Mutations in an antibody against a PTS EIIB type-2 domain-containing protein from Bacillota

Target sequence: MYKVLASCGAGIGSSMIIKKKIKEVFTELGYEVEITHESLGTAKSKAKEFDIIYTLAALKDNFEDSDGYEKVVGLKNIMSNDEIRDAAKRILGI
Starting antibody, heavy then light variable domain: VH: QVQLQQSGADLVRPGASVKLSCTASGFSILINELHWVKQRPEQGLEWIGRIHPRRGKIKYAPKFQDKATLTADTSSNTAYLQLSSLTSEDTAVYYCGRNKYLGSWGQGTTLTVSS VL: DIVMTQSQKLMSTSVGDRVSITCKASQIIGKSLAWYQQKPGQSPKPLIYLASSRFTGVPDRFTGSGSGTDFTLTINNVQSDDLADYFCLQVYSDTYTFGAGTKLELK

Predicted starting complex, target first:
């Protein structure tokens, strides 16, 4: 079970959308995932507990201390399954 | 670029132990599964086991449960395969592989166990 | 352990042909199967994951199909560079197992 952290906005709708898209992508790739969405401050404090972090491109630098420069994904468009998938494939080595 | 660089060929005596290394570049082993695979010249590929360094989870194939020990050093970005009580049956090429689908492979390390 | 059977140990082909290499699992594994290519003196090269998805950089003449217990790697328009050993791998269980391999050679 891979642990994924999402910190892509404060809105409940955005949280639900990004979690659903990440779930769809990882299921498509044959992975079971546990997805946690957090506000930026909470996400920063929890970052080391997660295998992959999805955030907005503008917020990516907030995670510089995350024990891996590759695990932090800065999304330009949170509605893009292609961005989520391309990053997942890079991080997973597929 | 993503690479798994393995330690060089090794010649060891029966009964000894050896520790093979697999160093990653272009990604962190902390958030990756590292797998080990054995190949003998006339044999197929045999999966030895995997390690997930962040979770500290290790799984061995039953055949290798008492032969192999997997460790990782995240500060050097290196995974290790230790083989104990070496016999001629341990003479093989050993590969490390990245994640569930083994999407990246090291170049292999040839181990020769000889008197 | 899940046994992976590649019943074809050796297959002869010609450049330009279409070749199908089979792999059968001893139990249902869904789509949890990968394919690898290996040339003499080299490490295995990943081709297919999740039964039918190509790894990045793999030419589209390599296609994977199947689900459950029966899987096929198809190579269209075989080229001389495709002459190699081909292995399947199941990743369904906690203990991975490989097929014994299929060698592809020129007639």
């Amino acid at each position: 079970m891979y642990k994924v952290l999402a910190s892509c906005g404060a809105g409940i709708g955005s949280s639900m959308i990004i979690k659903k898209k990440i779930k769809e992508v990882f299921t498509e790739l044959g992975y079971e995932v546990e997805i946690t969405h957090e506000s930026l401050g909470t996400a920063k404090s929890k970052a080391k507990e997660f295998d992959i972090i999805y955030t907005l491109a503008a917020l990516k630098d907030n995670f510089e201390d995350s024990d891996g420069y590759e695990k932090v994904v800065g999304l330009k468009n949170i509605m893009s399954n292609d961005e989520i998938r391309d990053a997942a494939k890079r991080i997973l080595g597929i | 670029q993503v690479q798994l660089q393995q330690s060089g060929a090794d010649l060891v005596r029966p009964g000894a132990s050896v520790k093979l290394s697999c160093t990653a570049s272009g990604f962190s082993i902390l958030i990756n599964e590292l797998h080990w695979v054995k190949q003998r010249p006339e044999q197929g590929l045999e999966w030895i086991g995997r390690i997930h360094p962040r979770r500290g989870k290790i799984k061995y194939a039953p055949k290798f449960q008492d032969k192999a020990t997997l460790t990782a050093d995240t500060s050097s970005n290196t995974a290790y395969l230790q083989l104990s009580s070496l016999t001629s049956e341990d003479t093989a090429v050993y590969y490390c592989g990245r994640n569930k689908y083994l999407g990246s492979w090291g170049q292999g390390t040839t181990l020769t166990v000889s008197s | 352990d899940i046994v992976m059977t590649q019943s074809q140990k050796l297959m002869s082909t010609s450049v330009g042909d279409r070749v199908s290499i089979t792999c059968k699992a001893s139990q249902i594994i869904g789509k949890s199967l990968a394919w690898y290519q290996q040339k003499p003196g080299q490490s295995p090269k990943p081709l297919i994951y999740l039964a039918s998805s190509r790894f990045t950089g793999v030419p589209d003449r390599f296609t994977g199909s199947g689900s459950g217990t029966d899987f096929t790697l198809t190579i269209n328009n075989v080229q001389s560079d495709d002459l190699a050993d081909y292995f399947c791998l199941q990743v369904y269980s906690d203990t991975y197992t490989f097929g014994a391999g299929t060698k592809l050679e020129l007639k």

Every structure and every outcome below is computed by a model; none has been measured. The prefix H: marks the heavy chain and L: the light chain, and residues are numbered straight along each chain as shown.

1. The starting antibody is the first parent sequence, and it takes H:p.Arg98Met and H:p.Tyr101Phe together, both in CDR-H3. The Arg98 side chain hydrogen-bonds to the backbone of target Ile91. The Tyr101 side chain hydrogen-bonds to the backbone of target Leu29, and its ring packs against target Tyr31 and Ile94. Is the pair positive, negative or null for predicted affinity? Negative, most likely. Met98 now rests on target Gly93, and Phe101 only grazes Leu29. Neither new side chain can form the hydrogen bond its predecessor made, which probably contributes. The parent sequence stays as it is.

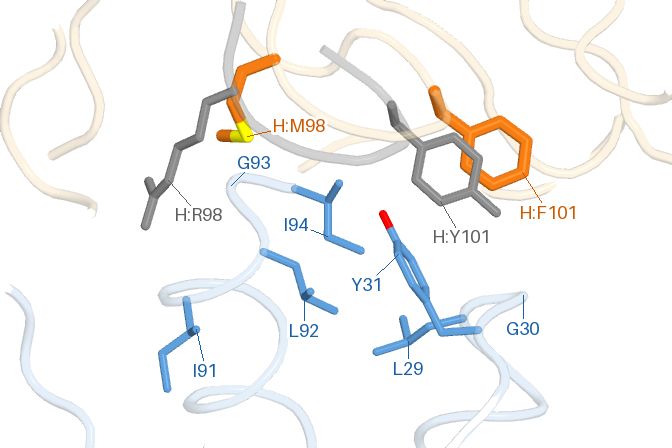
Close-up of H:p.Arg98Met and H:p.Tyr101Phe, with the old side chains gray, the new ones orange and target residues, including Leu29, Tyr31, Ile91 and Ile94, blue. These views use one predicted model apiece and draw its polar contacts as dashes; only those that persist from model to model count as bonds in the text.

2. Next come H:p.Lys57Glu in CDR-H2 and L:p.Val91Thr in CDR-L3. Neither old residue has a steady contact with the target. Does predicted binding drop? No, it climbs. Glu57 and Thr91 have no steady target contact either, and the one recorded shift nearby is a loss: the H:Lys100 side chain gives up a hydrogen bond to the backbone of target Gly30. The contacts do not explain the gain. Both mutations are carried forward into the new parent sequence.

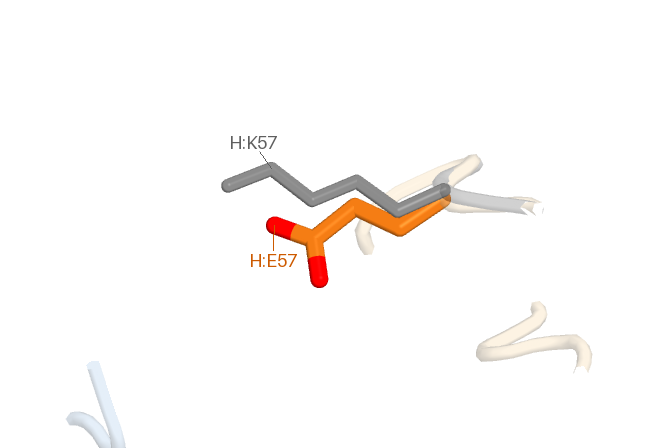
Close-up of H:p.Lys57Glu, where no target residue is close enough to be drawn.

3. H:p.Leu34Ile in CDR-H1 is paired with H:p.His52Phe in CDR-H2. Leu34 has no steady target contact, while the His52 side chain hydrogen-bonds to target Asp51. Is the modelled complex more or less stable with both in place? More stable. Phe52 gives up the bond to Asp51 and packs on target Tyr2 instead, while the backbone of H:Ile31 gains a hydrogen bond to Tyr2. One aromatic ring against another is a plausible source of the gain, though the two mutations are not separated. Both are carried forward.

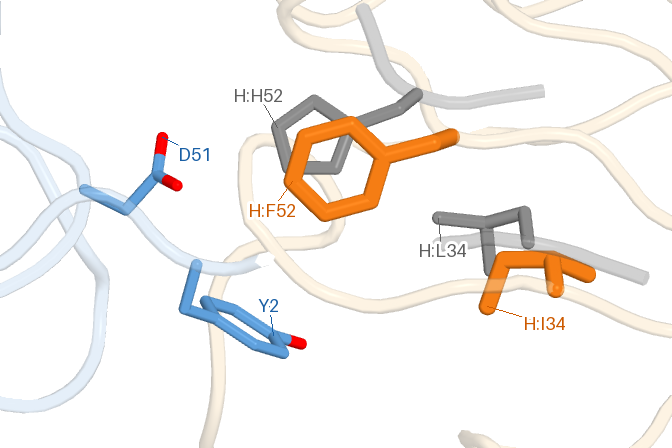
Close-up of H:p.His52Phe and H:p.Leu34Ile, with target Tyr2 and Asp51 drawn.

4. H:p.Leu30Phe in CDR-H1 joins H:p.Arg55Leu in CDR-H2. Leu30 only brushes target Asp67. The Arg55 side chain hydrogen-bonds to the backbone of target Met1 and forms a salt bridge with Asp51. Where does this variant stand relative to the parent sequence in predicted binding? About level. Phe30 finds no steady contact, and Leu55 touches Met1 only lightly. The neighboring H:Arg54, however, picks up a hydrogen bond to the backbone of Met1, which may help offset the lost charge pairing. Neither mutation is adopted.

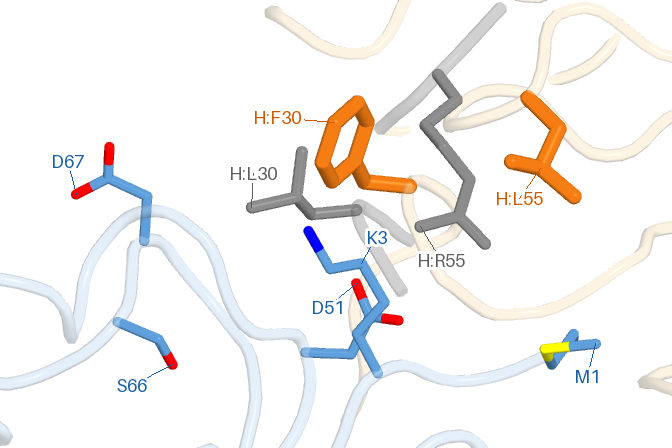
Close-up of H:p.Arg55Leu and H:p.Leu30Phe, with target Met1, Lys3, Asp51, Ser66 and Asp67 drawn.

5. Four mutations arrive at once: H:p.Phe27Tyr and H:p.Ile31Leu in CDR-H1, H:p.Arg54Tyr in CDR-H2 and H:p.Arg98Lys in CDR-H3. Phe27 has no steady contact. Ile31 hydrogen-bonds to target Tyr2 through its backbone and packs on Asp51. Arg54 reaches the backbones of Lys48 and Glu49, packs on Phe50 and forms a salt bridge with Asp51. Arg98 bonds to the backbones of Arg90 and Ile91 and packs on Gly93. Positive, negative or null for predicted affinity? Strongly negative, most likely. The model gives no reliable placement for this variant, so its new contacts cannot be read. Losing the positive charge of Arg54 opposite Asp51 is one likely factor among four changes. The parent sequence stands.

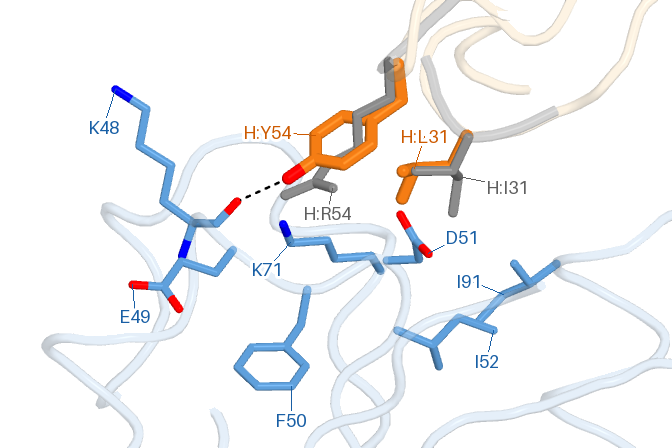
Close-up of H:p.Arg54Tyr and H:p.Ile31Leu, with target residues including Lys48, Phe50, Asp51 and Lys71 drawn.

6. H:p.Ser28Tyr in CDR-H1 is tried with H:p.Lys100Asn in CDR-H3. The Ser28 side chain hydrogen-bonds to target Asp67 and packs on it, and Lys100 packs on target Tyr31. Does predicted binding drop? Yes, it drops. Tyr28 now packs on Gly68 and Tyr69, and its backbone bonds to Glu70. Asn100 still packs on Tyr31 and adds a backbone hydrogen bond to it. The contacts look no poorer overall, so they do not explain the loss. Neither mutation is kept.

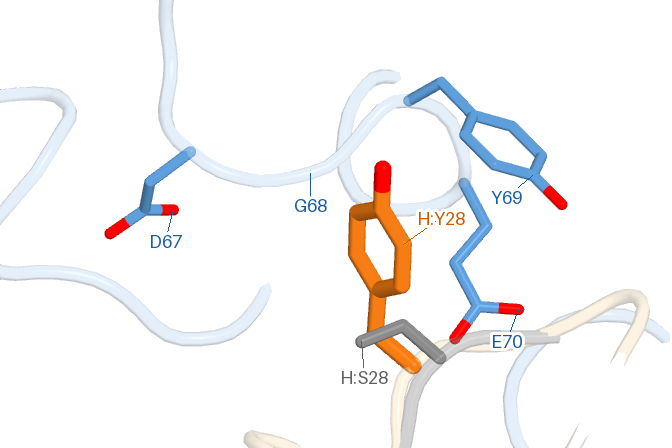
Close-up of H:p.Ser28Tyr, with target Asp67, Gly68, Tyr69 and Glu70 drawn.

7. H:p.Leu30Phe returns, this time with H:p.Tyr101Phe. Leu30 still only brushes Asp67, and Tyr101 still bonds to the backbone of Leu29 while packing on Tyr31 and Ile94. Is the modelled complex more or less stable? Much less stable. Phe30 now packs on Asp67, but Phe101 keeps only Tyr31. The missing hydroxyl, and with it the bond to Leu29, is a reasonable suspect. The parent sequence is unchanged.

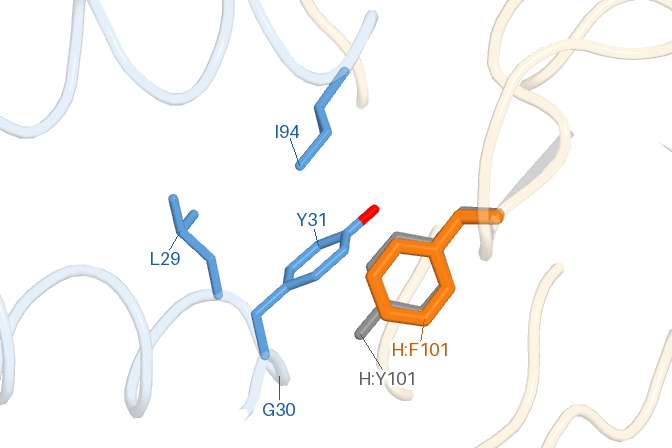
Close-up of H:p.Tyr101Phe, with target Leu29, Gly30, Tyr31 and Ile94 drawn.

8. H:p.Gly26Gln in CDR-H1 accompanies H:p.Tyr101Arg in CDR-H3. Gly26 has no steady contact, and Tyr101 has the same contacts as before. Where does the variant stand against the parent sequence in predicted binding? Far behind. The model cannot place it with confidence, so no new contacts can be described. Arginine swaps an aromatic ring for a charged chain beside Tyr31 and Ile94, a likely poor trade, although Gln26 may also matter. Neither is adopted.

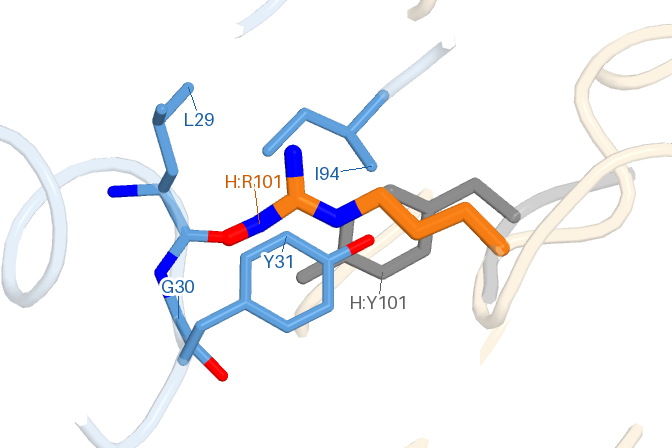
Close-up of H:p.Tyr101Arg, with target Leu29, Gly30, Tyr31 and Ile94 drawn.

9. H:p.Ile34Leu restores the starting residue in CDR-H1, and H:p.Phe52Arg changes CDR-H2. Ile34 has no steady contact, while Phe52 packs on target Tyr2. Positive, negative or null for predicted affinity? Negative, most likely. Arg52 makes no steady contact here, and H:Ile31 no longer packs on Asp51. The lost packing on Tyr2 probably contributes. The parent sequence keeps Ile34 and Phe52.

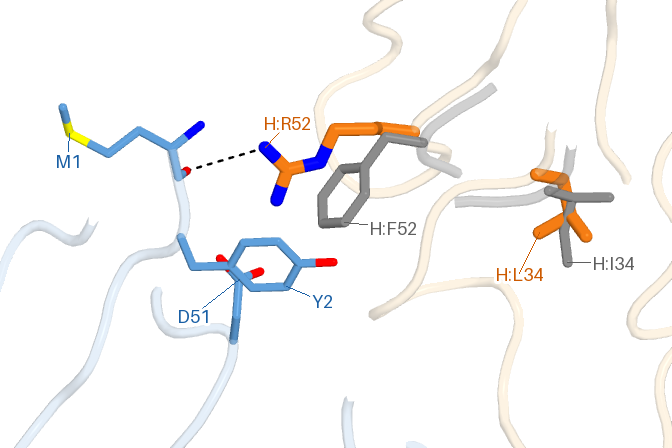
Close-up of H:p.Phe52Arg and H:p.Ile34Leu, with target Met1, Tyr2 and Asp51 drawn.

10. This trial combines H:p.Asn32Leu in CDR-H1, H:p.Phe52Arg in CDR-H2, H:p.Tyr101Phe in CDR-H3 and L:p.Leu50Phe in CDR-L2. Asn32 lightly touches Tyr2, Ile91 and Leu92. Phe52 packs on Tyr2, Tyr101 bonds to the backbone of Leu29 and packs on Tyr31 and Ile94, and L:Leu50 packs on Leu29. Does predicted binding drop? No, it climbs. Leu32 packs on Tyr2, Asp51 and Leu92, and Arg52 this time packs on Tyr2. Phe101 rests on Gly30 and Tyr31, and L:Phe50 covers Glu28, Leu29 and Gly30. The side chain of H:Glu33 also gains a hydrogen bond to Tyr2. Larger nonpolar side chains at H:32 and L:50 plausibly help, but no single mutation can take the credit. All four are carried forward.

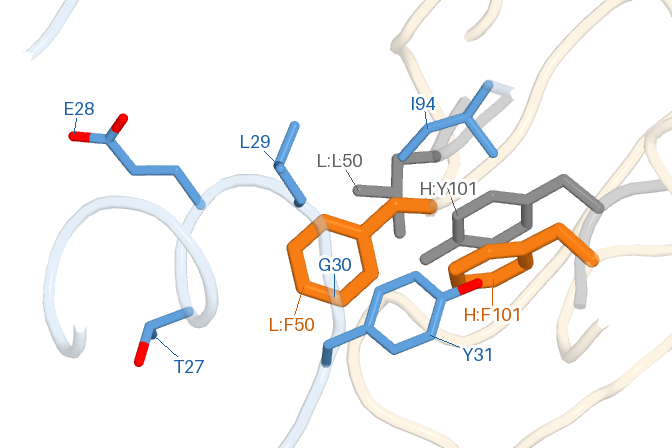
Close-up of H:p.Tyr101Phe and L:p.Leu50Phe, with target Thr27, Glu28, Leu29, Gly30, Tyr31 and Ile94 drawn.

11. H:p.Gly26Leu and H:p.Leu32His in CDR-H1 join H:p.Arg55Asn in CDR-H2 and L:p.Thr56Asn in CDR-L2. Gly26 grazes Tyr69, and Leu32 packs on Tyr2, Asp51 and Leu92. Arg55 pairs with Asp51, bonds to the backbone of Glu49 and packs on Lys3 despite the like charge. L:Thr56 bonds to the backbone of Ile94 through both its backbone and its side chain. Is the modelled complex more or less stable? Much less stable. His32 and Asn55 have no steady contact, Leu26 and L:Asn56 make only light ones, and H:Glu33 loses Tyr2. Replacing nonpolar Leu32 with a more polar residue is a likely contributor. None is kept.

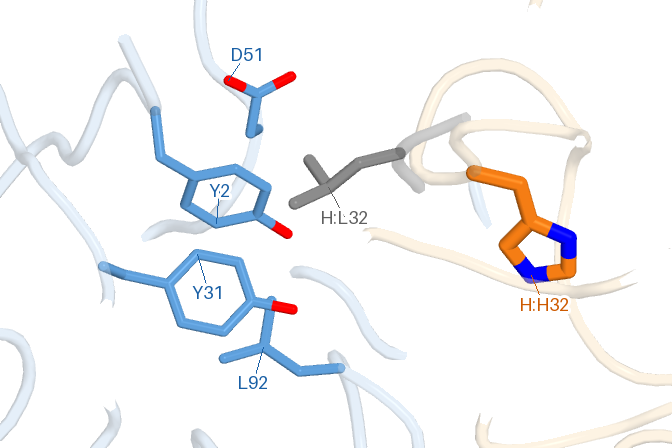
Close-up of H:p.Leu32His, with target Tyr2, Tyr31, Asp51 and Leu92 drawn.

12. H:p.Ser28Met and H:p.Leu32Glu in CDR-H1 are combined with H:p.Arg54Thr in CDR-H2 and L:p.Tyr49Leu in the framework. Ser28 packs on Tyr69, and Leu32 packs as before. Arg54 forms salt bridges with Asp51 and Asp67, bonds to the backbone of Lys48 and packs on Phe50, though it lies near the like charge of Lys71. L:Tyr49 packs on Leu29 and Ile94. Where does the variant stand in predicted binding? Far behind the parent sequence. No trustworthy placement emerges, so the new contacts stay unknown. A negative charge at H:32, close to Asp51, is probably unwelcome. The parent sequence holds.

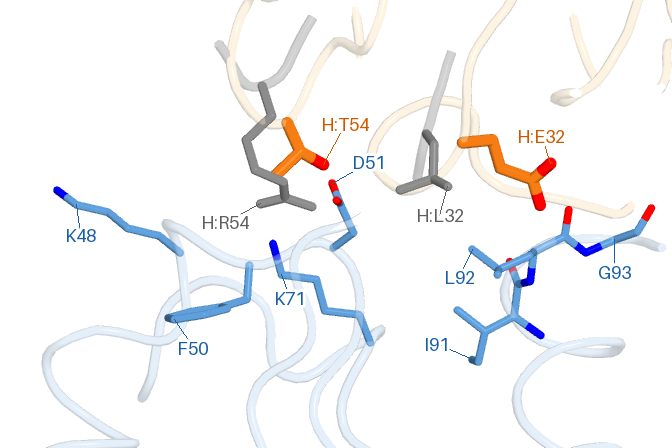
Close-up of H:p.Arg54Thr and H:p.Leu32Glu, with target residues including Lys48, Phe50, Asp51 and Leu92 drawn.

13. H:p.Leu32His comes back with L:p.Phe50Ser in CDR-L2. Leu32 packs on Tyr2, Asp51 and Leu92, and L:Phe50 on Glu28, Leu29 and Gly30. Positive, negative or null for predicted affinity? Strongly negative, most likely. His32 now packs on Ile91 alone, and the L:Ser50 side chain bonds to the backbone of Leu29. Both H:Glu33 and H:Arg52 lose Tyr2. Two nonpolar side chains give way to more polar ones, and the single new hydrogen bond probably does not compensate. Neither is adopted.

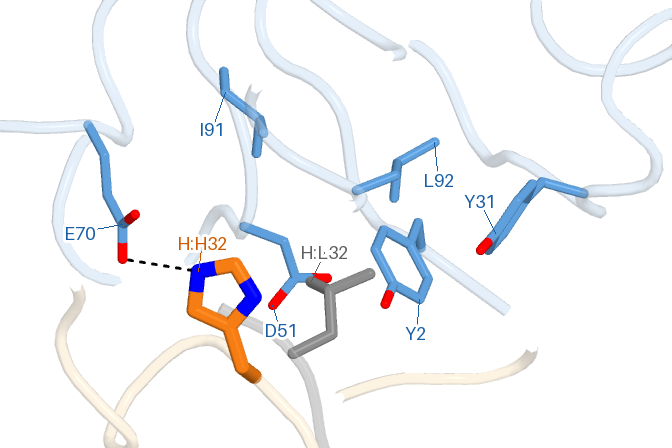
Close-up of H:p.Leu32His, with target residues including Tyr2, Asp51, Ile91 and Leu92 drawn.

14. H:p.Ile31Leu in CDR-H1 is tested with L:p.Phe55His in CDR-L2. Ile31 packs on Lys71, and L:Phe55 on Ile94. Does predicted binding drop? Yes, it drops. Leu31 spreads over Glu70, Lys71 and Ile91, but L:His55 barely meets Ile94, and H:Arg54 loses its bond to the backbone of Lys48. Histidine, more polar than phenylalanine, is likely a weaker partner for Ile94. Both mutations are set aside.

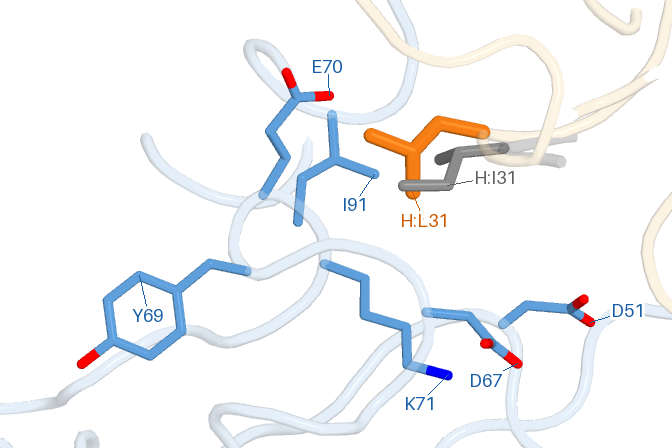
Close-up of H:p.Ile31Leu, with target residues including Asp67, Glu70, Lys71 and Ile91 drawn.

15. H:p.Arg52Lys and H:p.Arg54Gln in CDR-H2 meet L:p.Phe50Leu and L:p.Thr56Val in CDR-L2. Arg52 packs on Tyr2, while Arg54, L:Phe50 and L:Thr56 hold the contacts already described. Is the modelled complex more or less stable? Much less stable. Lys52 keeps Tyr2 and bonds to the backbone of Met1. Gln54 bonds to the backbones of Lys48 and Phe50, L:Leu50 loses Glu28, and L:Val56 only skims Ile94. Neutral glutamine cannot form the salt bridges to Asp51 and Asp67, a likely part of the loss. None is carried forward.

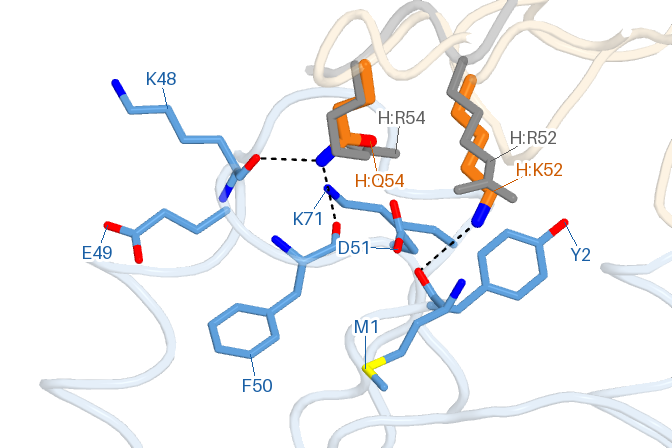
Close-up of H:p.Arg54Gln and H:p.Arg52Lys, with target residues including Met1, Tyr2, Lys48 and Asp51 drawn.

16. H:p.Phe27Tyr and H:p.Leu32Ile in CDR-H1, H:p.Asn99Thr in CDR-H3 and L:p.Phe50Leu in CDR-L2 go in together. Phe27 grazes Tyr69, and the Asn99 side chain bonds to the backbone of Leu92. Leu32 and L:Phe50 pack as before. Where does the variant stand in predicted binding? Far behind the parent sequence. Tyr27 has no steady contact, and Ile32 keeps Tyr2 and Asp51 but not Leu92. Thr99 keeps its bond and adds one to Tyr31, while L:Leu50 again misses Glu28. The smaller side chain at L:50 may be part of the cause. The parent sequence stays.

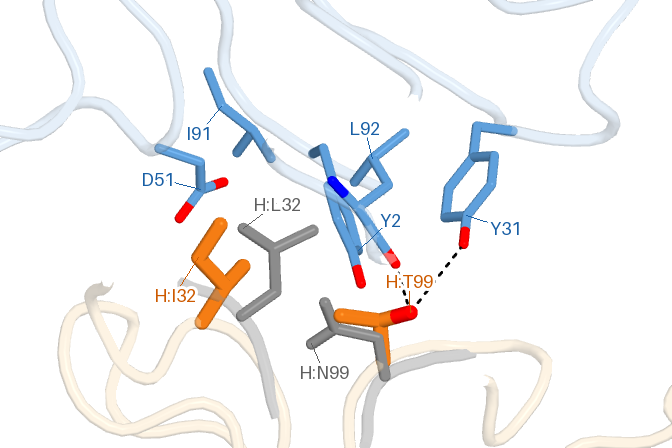
Close-up of H:p.Leu32Ile and H:p.Asn99Thr, with target Tyr2, Tyr31, Asp51, Ile91 and Leu92 drawn.

17. H:p.Gly26Trp in CDR-H1 is paired with L:p.Arg54Leu in CDR-L2. Gly26 touches Tyr69 only lightly, and L:Arg54 does the same with Ile94. Positive, negative or null for predicted affinity? Null, most likely. Trp26 has no steady contact, and L:Leu54 keeps the same light touch. Both positions seem to sit at the margin of the interface, which fits the flat result. Neither is adopted.

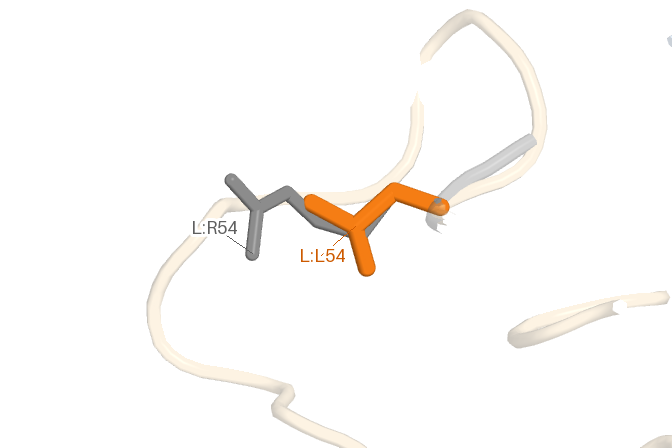
Close-up of L:p.Arg54Leu, where no target residue is close enough to be drawn.

The best design overall is therefore the parent sequence set in trial 10, predicted to bind far better than the starting antibody. Relative to that start it carries H:p.Asn32Leu, H:p.Leu34Ile, H:p.His52Arg, H:p.Lys57Glu, H:p.Tyr101Phe, L:p.Leu50Phe and L:p.Val91Thr.

Final sequence: VH: QVQLQQSGADLVRPGASVKLSCTASGFSILILEIHWVKQRPEQGLEWIGRIRPRRGEIKYAPKFQDKATLTADTSSNTAYLQLSSLTSEDTAVYYCGRNKFLGSWGQGTTLTVSS VL: DIVMTQSQKLMSTSVGDRVSITCKASQIIGKSLAWYQQKPGQSPKPLIYFASSRFTGVPDRFTGSGSGTDFTLTINNVQSDDLADYFCLQTYSDTYTFGAGTKLELK

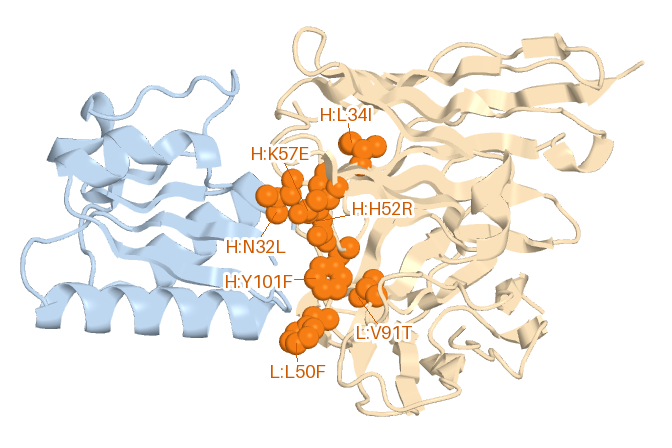
The whole final complex, with the target pale blue, the binder pale orange, and the side chains that differ from the start as orange spheres.

What this target wants from a binder

The predictions favor a positive charge at H:54, facing target Asp51 and Asp67. Tyrosine, threonine and glutamine there all appear in variants that fall far behind, though always with other mutations. Arginine at H:55 also pairs with Asp51 but looks less critical, since leucine is tolerated in one pair.

Around target Tyr2 and Leu92, they favor a nonpolar side chain at H:32. Leucine is in the best design, while histidine, glutamate and even isoleucine appear only in losing groups. At H:52, phenylalanine and arginine can each pack on Tyr2, but arginine does so only in some contexts.

Near target Leu29, Gly30 and Tyr31, a large aromatic suits L:50, where leucine and serine accompany losses from the best design. H:101 also calls for an aromatic. Tyrosine adds a hydrogen bond, and phenylalanine succeeds only in the combination that includes L:Phe50. At target Ile94, L:Phe55 and L:Thr56 are best left alone, as is L:Tyr49. In CDR-H3, Arg98 and Asn99 hold the backbones of Ile91 and Leu92, and no replacement tried there comes out ahead.

What to avoid is a negative charge at H:32, small or polar side chains at L:50, and the loss of the arginine at H:54. Because most mutations were tested in groups, these remain preferences of the model, best checked one change at a time.